Scientist: The target is a regulatory helix-turn-helix LysR family protein from Actinomycetes: MTRPSIEQLRIFLAVYRLGSINKAALEIGLSQPTVTAQLRSLEKALGHQLFLRGPRGVRPTAAAEKLADGAGPLVAELEEFLRTAAVEYAG

The starting binder is an antibody Fv, with each chain numbered sequentially: VH: EVKLVESGGDLVKPGGSLKLSCAASGFKVRRYRMSWVRQTPDKRLEWVATIYPFGSATYYPDSVKGRFTISRDNAKNTLYLQMSSLKSEDTAMYYCARIMYGDGQTMNYWGQGTTVTVSS VL: DIELTQSPSSLTVTAGEKVTMSCKSSQSLLDDITDNNYLTWYQQKPGQPPKLLIYWADNRYSGVPDRFTGSGSGRDFTLTISSVQAEDLAVYYCQNGYVESPTFGAGTKLELK

Predicted complex (target, then binder):
């Protein structure tokens, strides 16, 4: 699906790992409102809620669990490829 | 659909060697952390090896370190456990498992297991 | 190594009863960065491999019935089955995933009268 972006997936995966929009924003280097807006856009594009929001942060839904298990390794592989490509083609 | 099928379990004598296989389908083994976990006759579970994606870092408990080697063949989509210097306490059902994305070493897919018996 | 102590070692109950079992860790499994407790619960029915029930102490894995609830933090964790079904006959294991060397509890065996 081309509507979700890789950047939205990176933001989603950070929120998933850290359990917190605030901590994800700090890790990514974005504002909390930007992270929230990107998550809502991703949820809308996928047609599924990804996090249950509450006073103690966020908890993944079944949809988020499935998305993270599939997309997480793919994003990591892409990032590894890009890291390797930067070394090989540097110059 | 994710599926893991172990094979290669056998009866071996102490000091012997054995190589276990785990054929994977529904995903690429190169992309996931994969583990071997054994279940001894008293039904206790013991982690025995993990291999990481990409750089293929491997980790073992002291009980098997130096005797067991986890590896994978990405072209065959297969995980292996090479066991040597086998002891009676290595007698167990050996499971391969795929580790779930995220922290916590959570194993969300397991094979059916293959039995290794070490007996004189 | 992080040691996990499960209690009781076995339980015998009737269908419909509430069941609670304990997993205690020798070290805290709470990560100060993520605020997650890296404790996993597995169910193993006779003749089957372990099956994931609960991850990060209190997250129910998809497809697991609502009667299963994980709770606790730090060193003390609980698995609760609100109304035991006949199909819940199994051994329940907790697993530490806080460090690179996961360890398992000895299990709690659930039997029905």
């Amino acid at each position: 699906m081309t509507r979700p972006s890789i950047e939205q997936l990176r933001i989603f995966l950070a929120v998933y790992r850290l359990g917190s929009i605030n901590k994800a924003a700090l890790e990514i280097g974005l504002s909390q409102p930007t992270v929230t807006a990107q998550l809502r856009s991703l949820e809308k594009a996928l047609g599924h809620q990804l996090f249950l929001r509450g006073p103690r942060g966020v908890r993944p839904t079944a949809a988020a669990e499935k998305l993270a298990d599939g997309a997480g390794p793919l994003v990591a592989e892409l990032e590894e490829f890009l890291r390797t490509a930067a070394v090989e083609y540097a110059g | 659909e994710v599926k893991l099928v172990e094979s290669g379990g056998d009866l071996v004598k102490p000091g012997g060697s054995l190589k276990l296989s785990c054929a994977a389908s529904g995903f690429k083994v190169r992309r996931y952390r994969m583990s071997w976990v054994r279940q001894t006759p008293d039904k206790r579970l013991e982690w025995v090896a993990t291999i990481y994606p990409f750089g293929s870092a491997t980790y073992y408990p002291d009980s098997v370190k130096g005797r067991f080697t986890i590896s994978r063949d990405n072209a065959k989509n297969t995980l292996y456990l090479q066991m040597s210097s086998l002891k009676s306490e290595d007698t167990a059902m050996y499971y391969c498992a795929r580790i779930m994305y995220g922290d916590g070493q959570t194993m969300n897919y397991w094979g059916q297991g293959t039995t290794v018996t070490v007996s004189s | 190594d992080i040691e996990l102590t499960q209690s009781p070692s076995s339980l015998t109950v009737t269908a419909g009863e509430k069941v609670t079992m304990s997993c205690k860790s020798s070290q805290s499994l709470l990560d100060d960065i993520t605020d997650n407790n890296y404790l996993t619960w597995y169910q193993q029915k006779p003749g089957q491999p372990p099956k994931l029930l609960i991850y990060w102490a209190d997250n129910r894995y998809s497809g697991v019935p609502d009667r299963f609830t994980g709770s606790g933090s730090g060193r003390d964790f609980t698995l609760t089955i609100s109304s035991v079904q006949a199909e819940d006959l199994a051994v329940y294991y907790c697993q530490n995933g806080y460090v690179e060397s996961p360890t398992f509890g000895a299990g709690t065996k659930l039997e029905l009268k």

Colleague: All structures and binding effects here are predicted from computed interfaces, not measured.

Scientist: In the starting design, our reference, heavy Arg31 lies against target Leu74 and forms a salt bridge with Glu77, while light Asp35 pairs with target Lys23. Heavy Tyr101 nestles among target Leu13, Tyr16, Arg17, Ala68 and Gly72. Say we engineer in heavy Arg31Met, heavy Tyr101Gly and light Asp35Tyr. Gain, loss, or no real change in binding?

Colleague: A large predicted loss, with no reliable bound structure to inspect. The edits remove two charged partners and a well-packed ring. Any of these could matter, and this mutant cannot separate them.

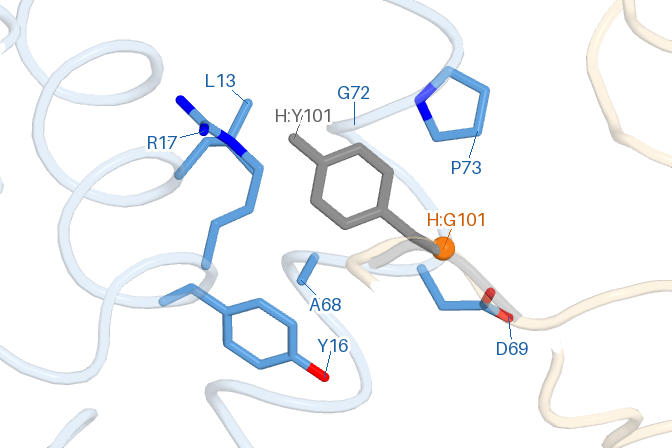
Heavy Tyr101Gly is overlaid on the reference pose, with the old side chain gray, the new residue orange, and target residues including Leu13, Tyr16 and Arg17 blue. These views use one predicted model apiece and draw its polar contacts as dashes; a bond that most other predictions lack is treated as absent in the text.

Scientist: Light Asp58, in CDR-L2, holds target Arg59 through a salt bridge and a backbone hydrogen bond. Could light Asp58Asn cost the binder some of its grip?

Colleague: Yes, the predicted grip loosens sharply, and the new contacts are uncertain. Asparagine is nearly the same size as aspartate but neutral, which suggests that the negative charge is what counts beside this arginine.

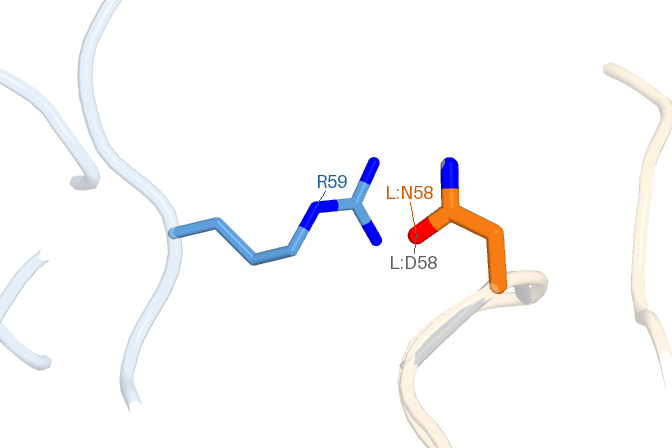
Light Asp58Asn is overlaid on the reference pose beside target Arg59.

Scientist: Light Tyr61, also in CDR-L2, rests against target Glu65. Is light Tyr61Val likely to hurt the interaction?

Colleague: Yes, it is predicted to hurt badly, and the binder cannot be placed with confidence. A short, branched valine probably fails to reach the surface that the ring covers.

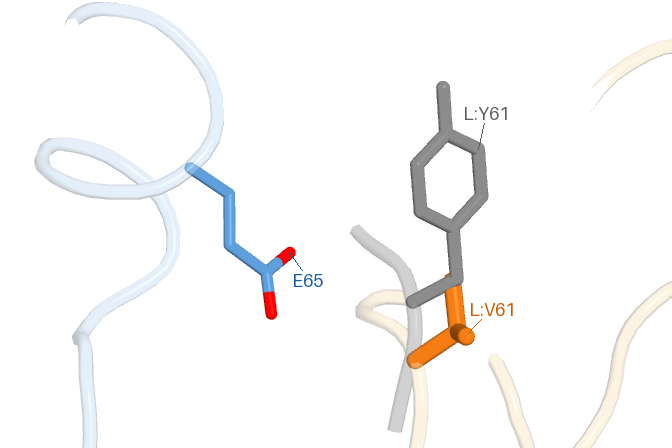
Light Tyr61Val is shown with target Glu65.

Scientist: Besides its packing, heavy Tyr101 in CDR-H3 hydrogen-bonds to target Arg17 and, through its backbone, to target Asp69. Does heavy Tyr101Ile alone weaken the interaction?

Colleague: Yes, the modelled interaction is far weaker, with no dependable pose. Being hydrophobic is apparently not enough here. Isoleucine lacks both the hydroxyl and the broad, flat ring that fits against the target's helices.

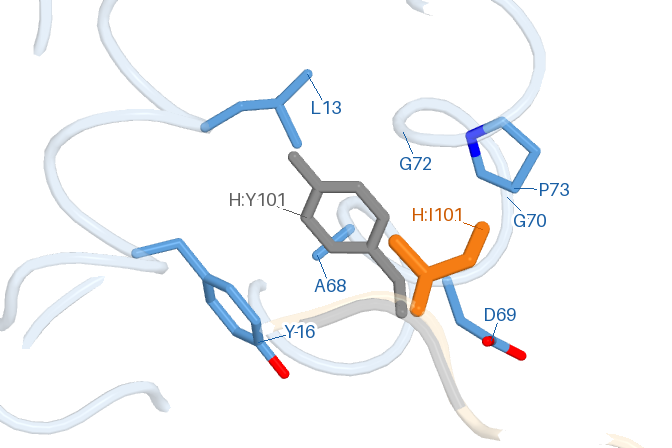
Heavy Tyr101Ile is overlaid on the reference pose near target Leu13, Tyr16, Ala68 and Asp69.

Scientist: Light Ile33, in CDR-L1, uses its backbone to hydrogen-bond to target Lys23. What would you expect from light Ile33Trp?

Colleague: Expect much weaker binding. The prediction settles on no clear arrangement, and a backbone bond doesn't explain why the side chain matters. The bulky indole may simply crowd this spot.

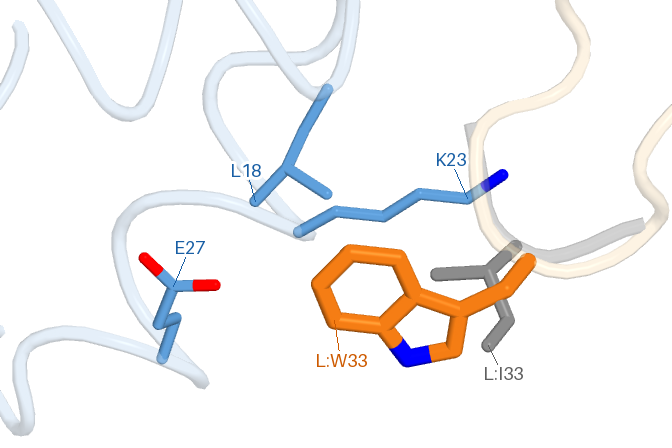
Light Ile33Trp is overlaid on the reference pose near target Leu18, Lys23 and Glu27.

Scientist: Heavy Arg98, in CDR-H3, forms a salt bridge with target Asp69. Say we introduce heavy Arg98Ser. Gain, loss, or no real change?

Colleague: A steep loss in predicted binding, leaving the geometry unresolved. Serine has neither the reach nor the charge of arginine, so target Asp69 presumably loses an important partner.

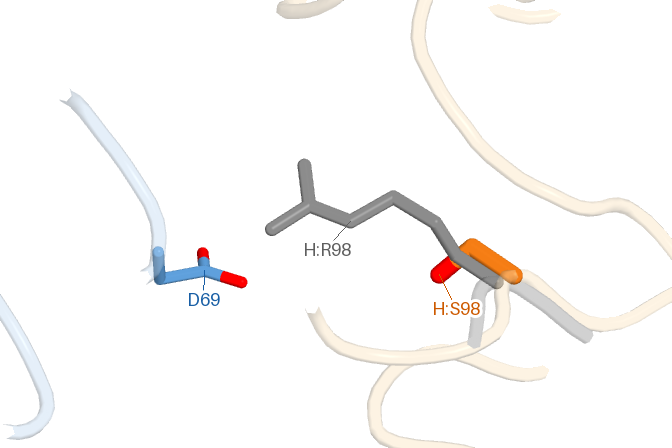
Heavy Arg98Ser is shown with target Asp69.

Scientist: Light Asn59, in CDR-L2, only grazes target Arg59 and Pro60. Could light Asn59Glu loosen the binder's hold?

Colleague: Yes, the computed hold is far looser, and no trustworthy structure shows why. A nearby arginine might seem to invite an acid, but glutamate may sit poorly against target Pro60 or repel the neighbouring light Asp58.

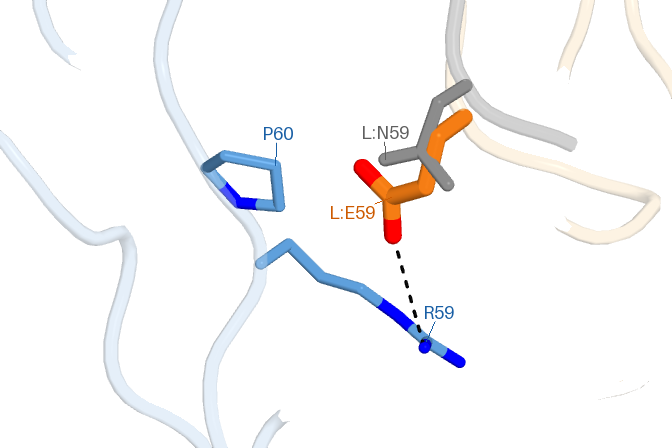
Light Asn59Glu appears beside target Arg59 and Pro60.

Scientist: Light Trp56 leans on target Tyr16, as does heavy Tyr101, and light Ile33 has its backbone bond to target Lys23. Are heavy Tyr101Phe, light Ile33Tyr and light Trp56Glu together likely to hurt?

Colleague: Yes, predicted binding suffers greatly, so the starting design remains the reference. Without a credible pose, the missing hydroxyl at heavy 101, the added bulk at light 33 and the acid replacing a ring at light 56 are all suspects.

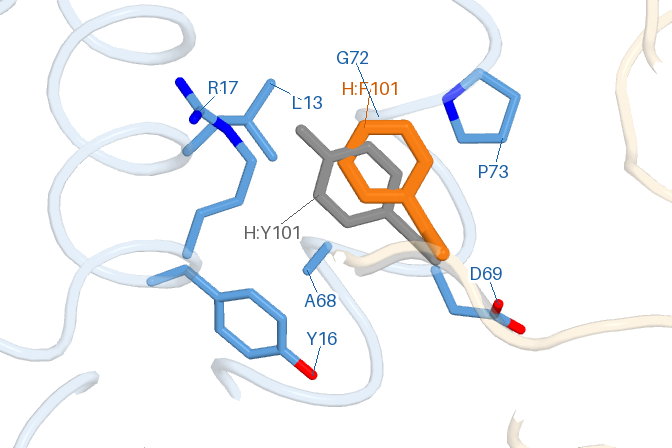
Heavy Tyr101Phe is overlaid on the reference pose near target Leu13, Tyr16, Arg17 and Asp69.

Scientist: Back at light Ile33, with its backbone bond to target Lys23, does light Ile33Glu weaken the interaction?

Colleague: No, the predicted interaction tightens, and this mutant becomes the reference. The backbone bond persists and no salt bridge appears, so the contacts don't explain the gain. Plausibly, a flexible acid suits the surroundings of a lysine better than isoleucine or tryptophan does.

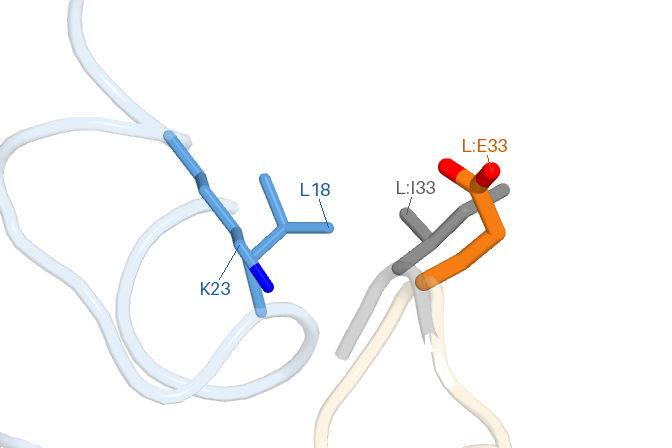
Light Ile33Glu is shown with target Leu18 and Lys23.

Scientist: Light Asn59 still just brushes target Arg59 and Pro60. What would you expect if light Asn59Leu were applied?

Colleague: Expect stronger binding, and the edit carries forward. The leucine settles against target Pro60, and light Trp56 now touches that proline too. Proline's ring offers a nonpolar surface, which could explain why leucine helps where glutamate hurts.

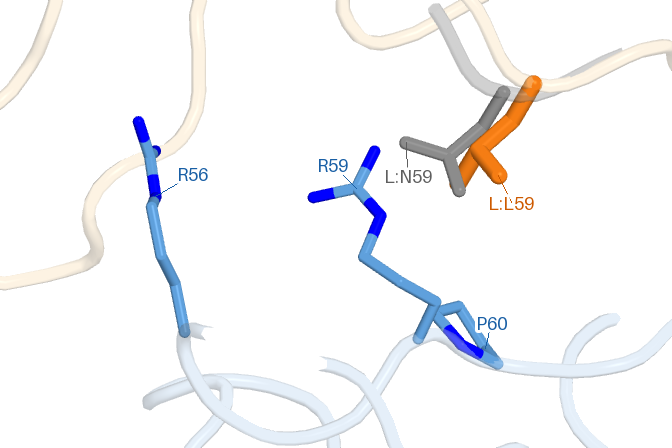
Light Asn59Leu appears with target Arg56, Arg59 and Pro60.

Scientist: Light Thr34, in CDR-L1, makes only glancing contact with target Arg17 and Leu18. Say we put in light Thr34Ser. Gain, loss, or no real change?

Colleague: No real change is predicted, so the reference keeps threonine. Serine skims the same two residues, suggesting that the extra methyl group contributes little.

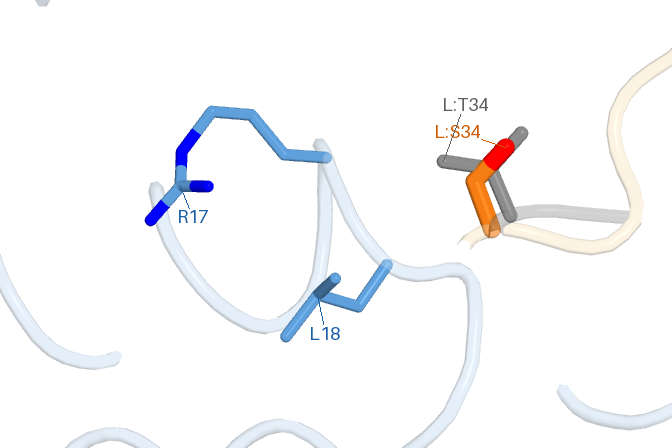
Light Thr34Ser is shown beside target Arg17 and Leu18.

Scientist: Light Tyr61 still lies against target Glu65. Could light Tyr61Phe cost some grip?

Colleague: No, the modelled grip stays about as before, and the edit is not kept. Phenylalanine preserves the packing. Light Tyr55 and the backbone of light Ser62 lose hydrogen bonds to target Glu65, while light Asp35 gains contact with target Arg56. Set beside the valine result, this suggests that the ring matters more than its hydroxyl.

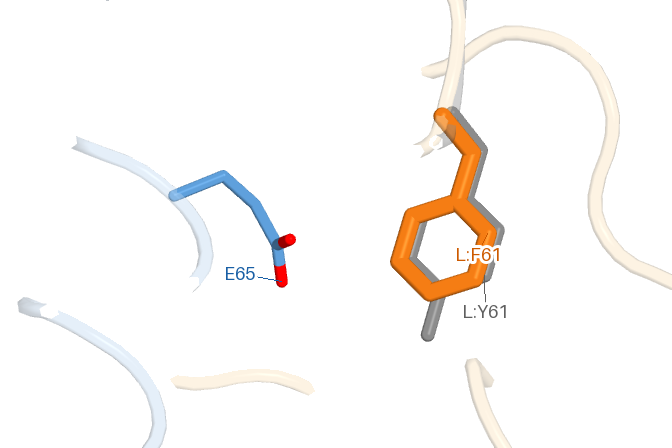
Light Tyr61Phe appears next to target Glu65.

Scientist: In CDR-H2, heavy Phe54 covers target Ala76, Glu77 and Glu80, while heavy Ala57 has no lasting contact. Heavy Met100, in CDR-H3, lightly touches target Tyr16, Glu65 and Asp69. Is combining heavy Phe54Leu, Ala57Asp and Met100Arg likely to hurt?

Colleague: No, predicted binding stays about the same, and the reference stands. The new arginine forms a salt bridge with target Glu65 and a hydrogen bond to target Tyr16. However, the leucine loses target Ala76, the aspartate finds no steady partner, and light Ser62 loses its backbone bond to target Glu65. Gains and losses may cancel, or each may be small.

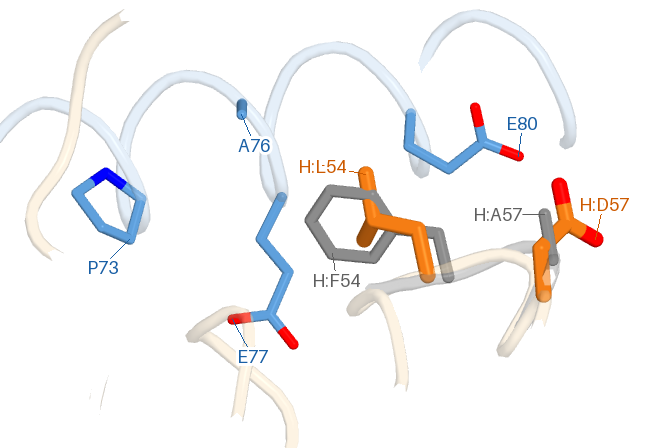
Heavy Phe54Leu and Ala57Asp are shown with target Pro73, Ala76, Glu77 and Glu80.

Scientist: Light Asp32, in CDR-L1, scarcely reaches target Lys23. Does light Asp32Ser weaken the interaction?

Colleague: No, the computed interaction is essentially unaffected, and the aspartate stays. Serine has the same marginal contact. Unlike light Asp58, this acid has no salt bridge to the target, which probably makes its charge dispensable.

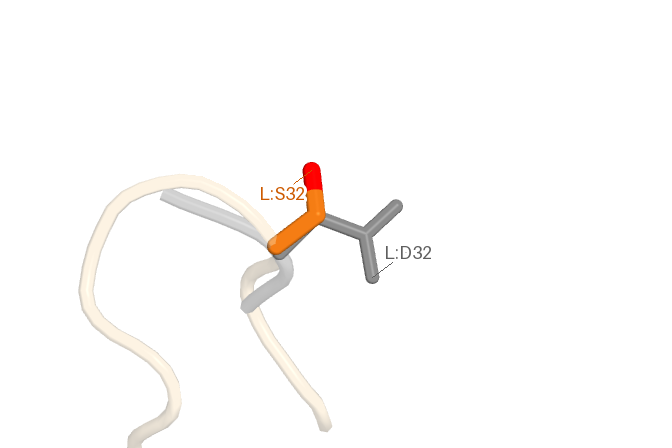
Light Asp32Ser is shown with no target residue close enough to draw.

Scientist: Heavy Tyr101 now sits among target Leu13, Tyr16, Arg17, Ala68, Gly72 and Pro73, with its backbone bonded to target Asp69. What would you expect from heavy Tyr101Glu?

Colleague: Expect far weaker binding, so tyrosine stays. No convincing pose emerges. Glutamate likely gives up the ring's packing while forcing a negative charge into a largely nonpolar site near target Asp69.

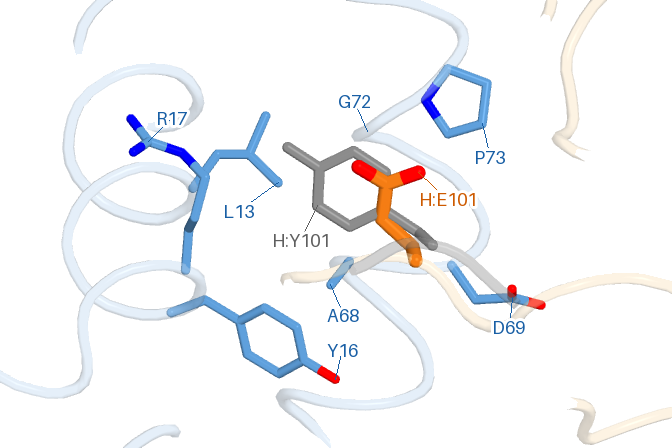
Heavy Tyr101Glu appears among target Leu13, Tyr16, Arg17, Asp69 and Pro73.

Scientist: In the current reference, light Asp35 of CDR-L1 only skims target Lys23 and Arg56. Say we engineer in light Asp35Asn. Gain, loss, or no real change?

Colleague: A predicted gain, making this the new reference. The asparagine rests against target Arg56 and hydrogen-bonds to it through its own backbone, although light Tyr55 and the light Ser62 backbone lose bonds to target Glu65. The aspartate's early salt bridge is already gone, so a neutral amide may cost little and let the loop settle closer.

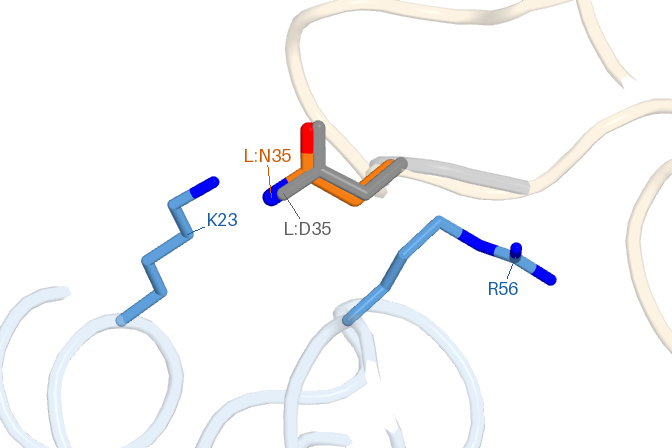
Light Asp35Asn is shown with target Lys23 and Arg56.

Scientist: Heavy Asp103, in CDR-H3, has no stable target contact. Light Thr34 grazes target Arg17, Leu18 and Gly19, and light Asn36 just reaches target Arg17. Could heavy Asp103Pro with light Thr34Ser and light Asn36Arg cost the binder some grip?

Colleague: No, the predicted grip tightens, and all three edits are kept. Light Arg36 hydrogen-bonds to the backbone of target Tyr16 and Arg17, while the proline and serine touch the target only faintly. Heavy Tyr101 regains its bond to target Arg17, and light Tyr55 and Ser62 regain theirs to target Glu65, though light Asn35 loses its bond to target Arg56.

Arginine is well suited to reaching backbone carbonyls near a helix end, and proline may stiffen CDR-H3, but neither is tested alone. The serine edit by itself makes little difference in an earlier reference.

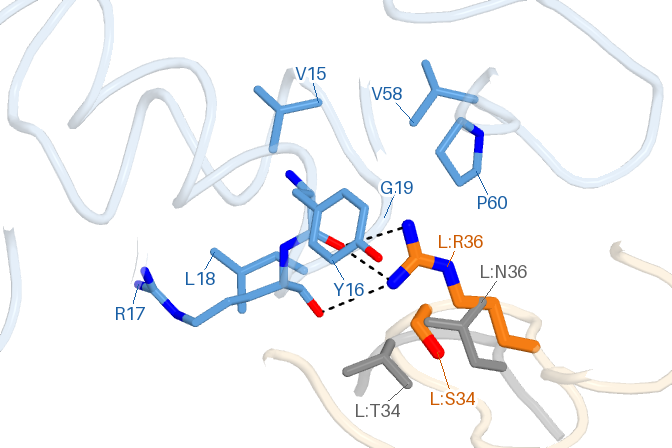
Light Asn36Arg and Thr34Ser appear near target Tyr16, Arg17, Leu18 and Gly19.

Scientist: Which design comes out best overall?

Colleague: That mutant, which is predicted to bind far better than the start and has a confidently modelled interface. It carries heavy Asp103Pro and light Ile33Glu, Thr34Ser, Asp35Asn, Asn36Arg and Asn59Leu.

Its sequence is: VH: EVKLVESGGDLVKPGGSLKLSCAASGFKVRRYRMSWVRQTPDKRLEWVATIYPFGSATYYPDSVKGRFTISRDNAKNTLYLQMSSLKSEDTAMYYCARIMYGPGQTMNYWGQGTTVTVSS VL: DIELTQSPSSLTVTAGEKVTMSCKSSQSLLDDESNRNYLTWYQQKPGQPPKLLIYWADLRYSGVPDRFTGSGSGRDFTLTISSVQAEDLAVYYCQNGYVESPTFGAGTKLELK

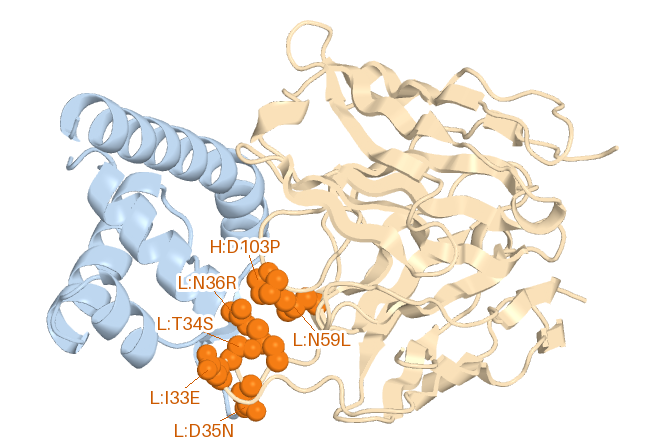
The whole final complex is shown with the target pale blue, the binder pale orange, and side chains that differ from the start as orange spheres.

Scientist: What does this target want from a binder?

Colleague: The predictions favor tyrosine at heavy 101, lying against the target helices that carry Tyr16 and Asp69. They also favor matched charges: arginine at heavy 98 for target Asp69, and aspartate at light 58 for a target arginine, Arg59 at first and Arg56 in the final model. Light 61 needs an aromatic ring against target Glu65, either tyrosine or phenylalanine. Heavy Arg30 and Arg31 pair with target Glu77, and light Trp56 covers target Tyr16 and Pro60, though no mutant isolates their contributions.

The predicted gains lie mainly in the light-chain loops: glutamate at light 33 near target Lys23, neutral asparagine at light 35, and nonpolar leucine at light 59 against target Pro60. Arginine at light 36 is favored as part of a set with light Ser34 and heavy Pro103, while light 32 and 34 each tolerate serine with little effect.

The predictions argue against isoleucine or glutamate at heavy 101, against removing the charge at heavy 98 or light 58, and against valine at light 61, tryptophan at light 33 or glutamate at light 59.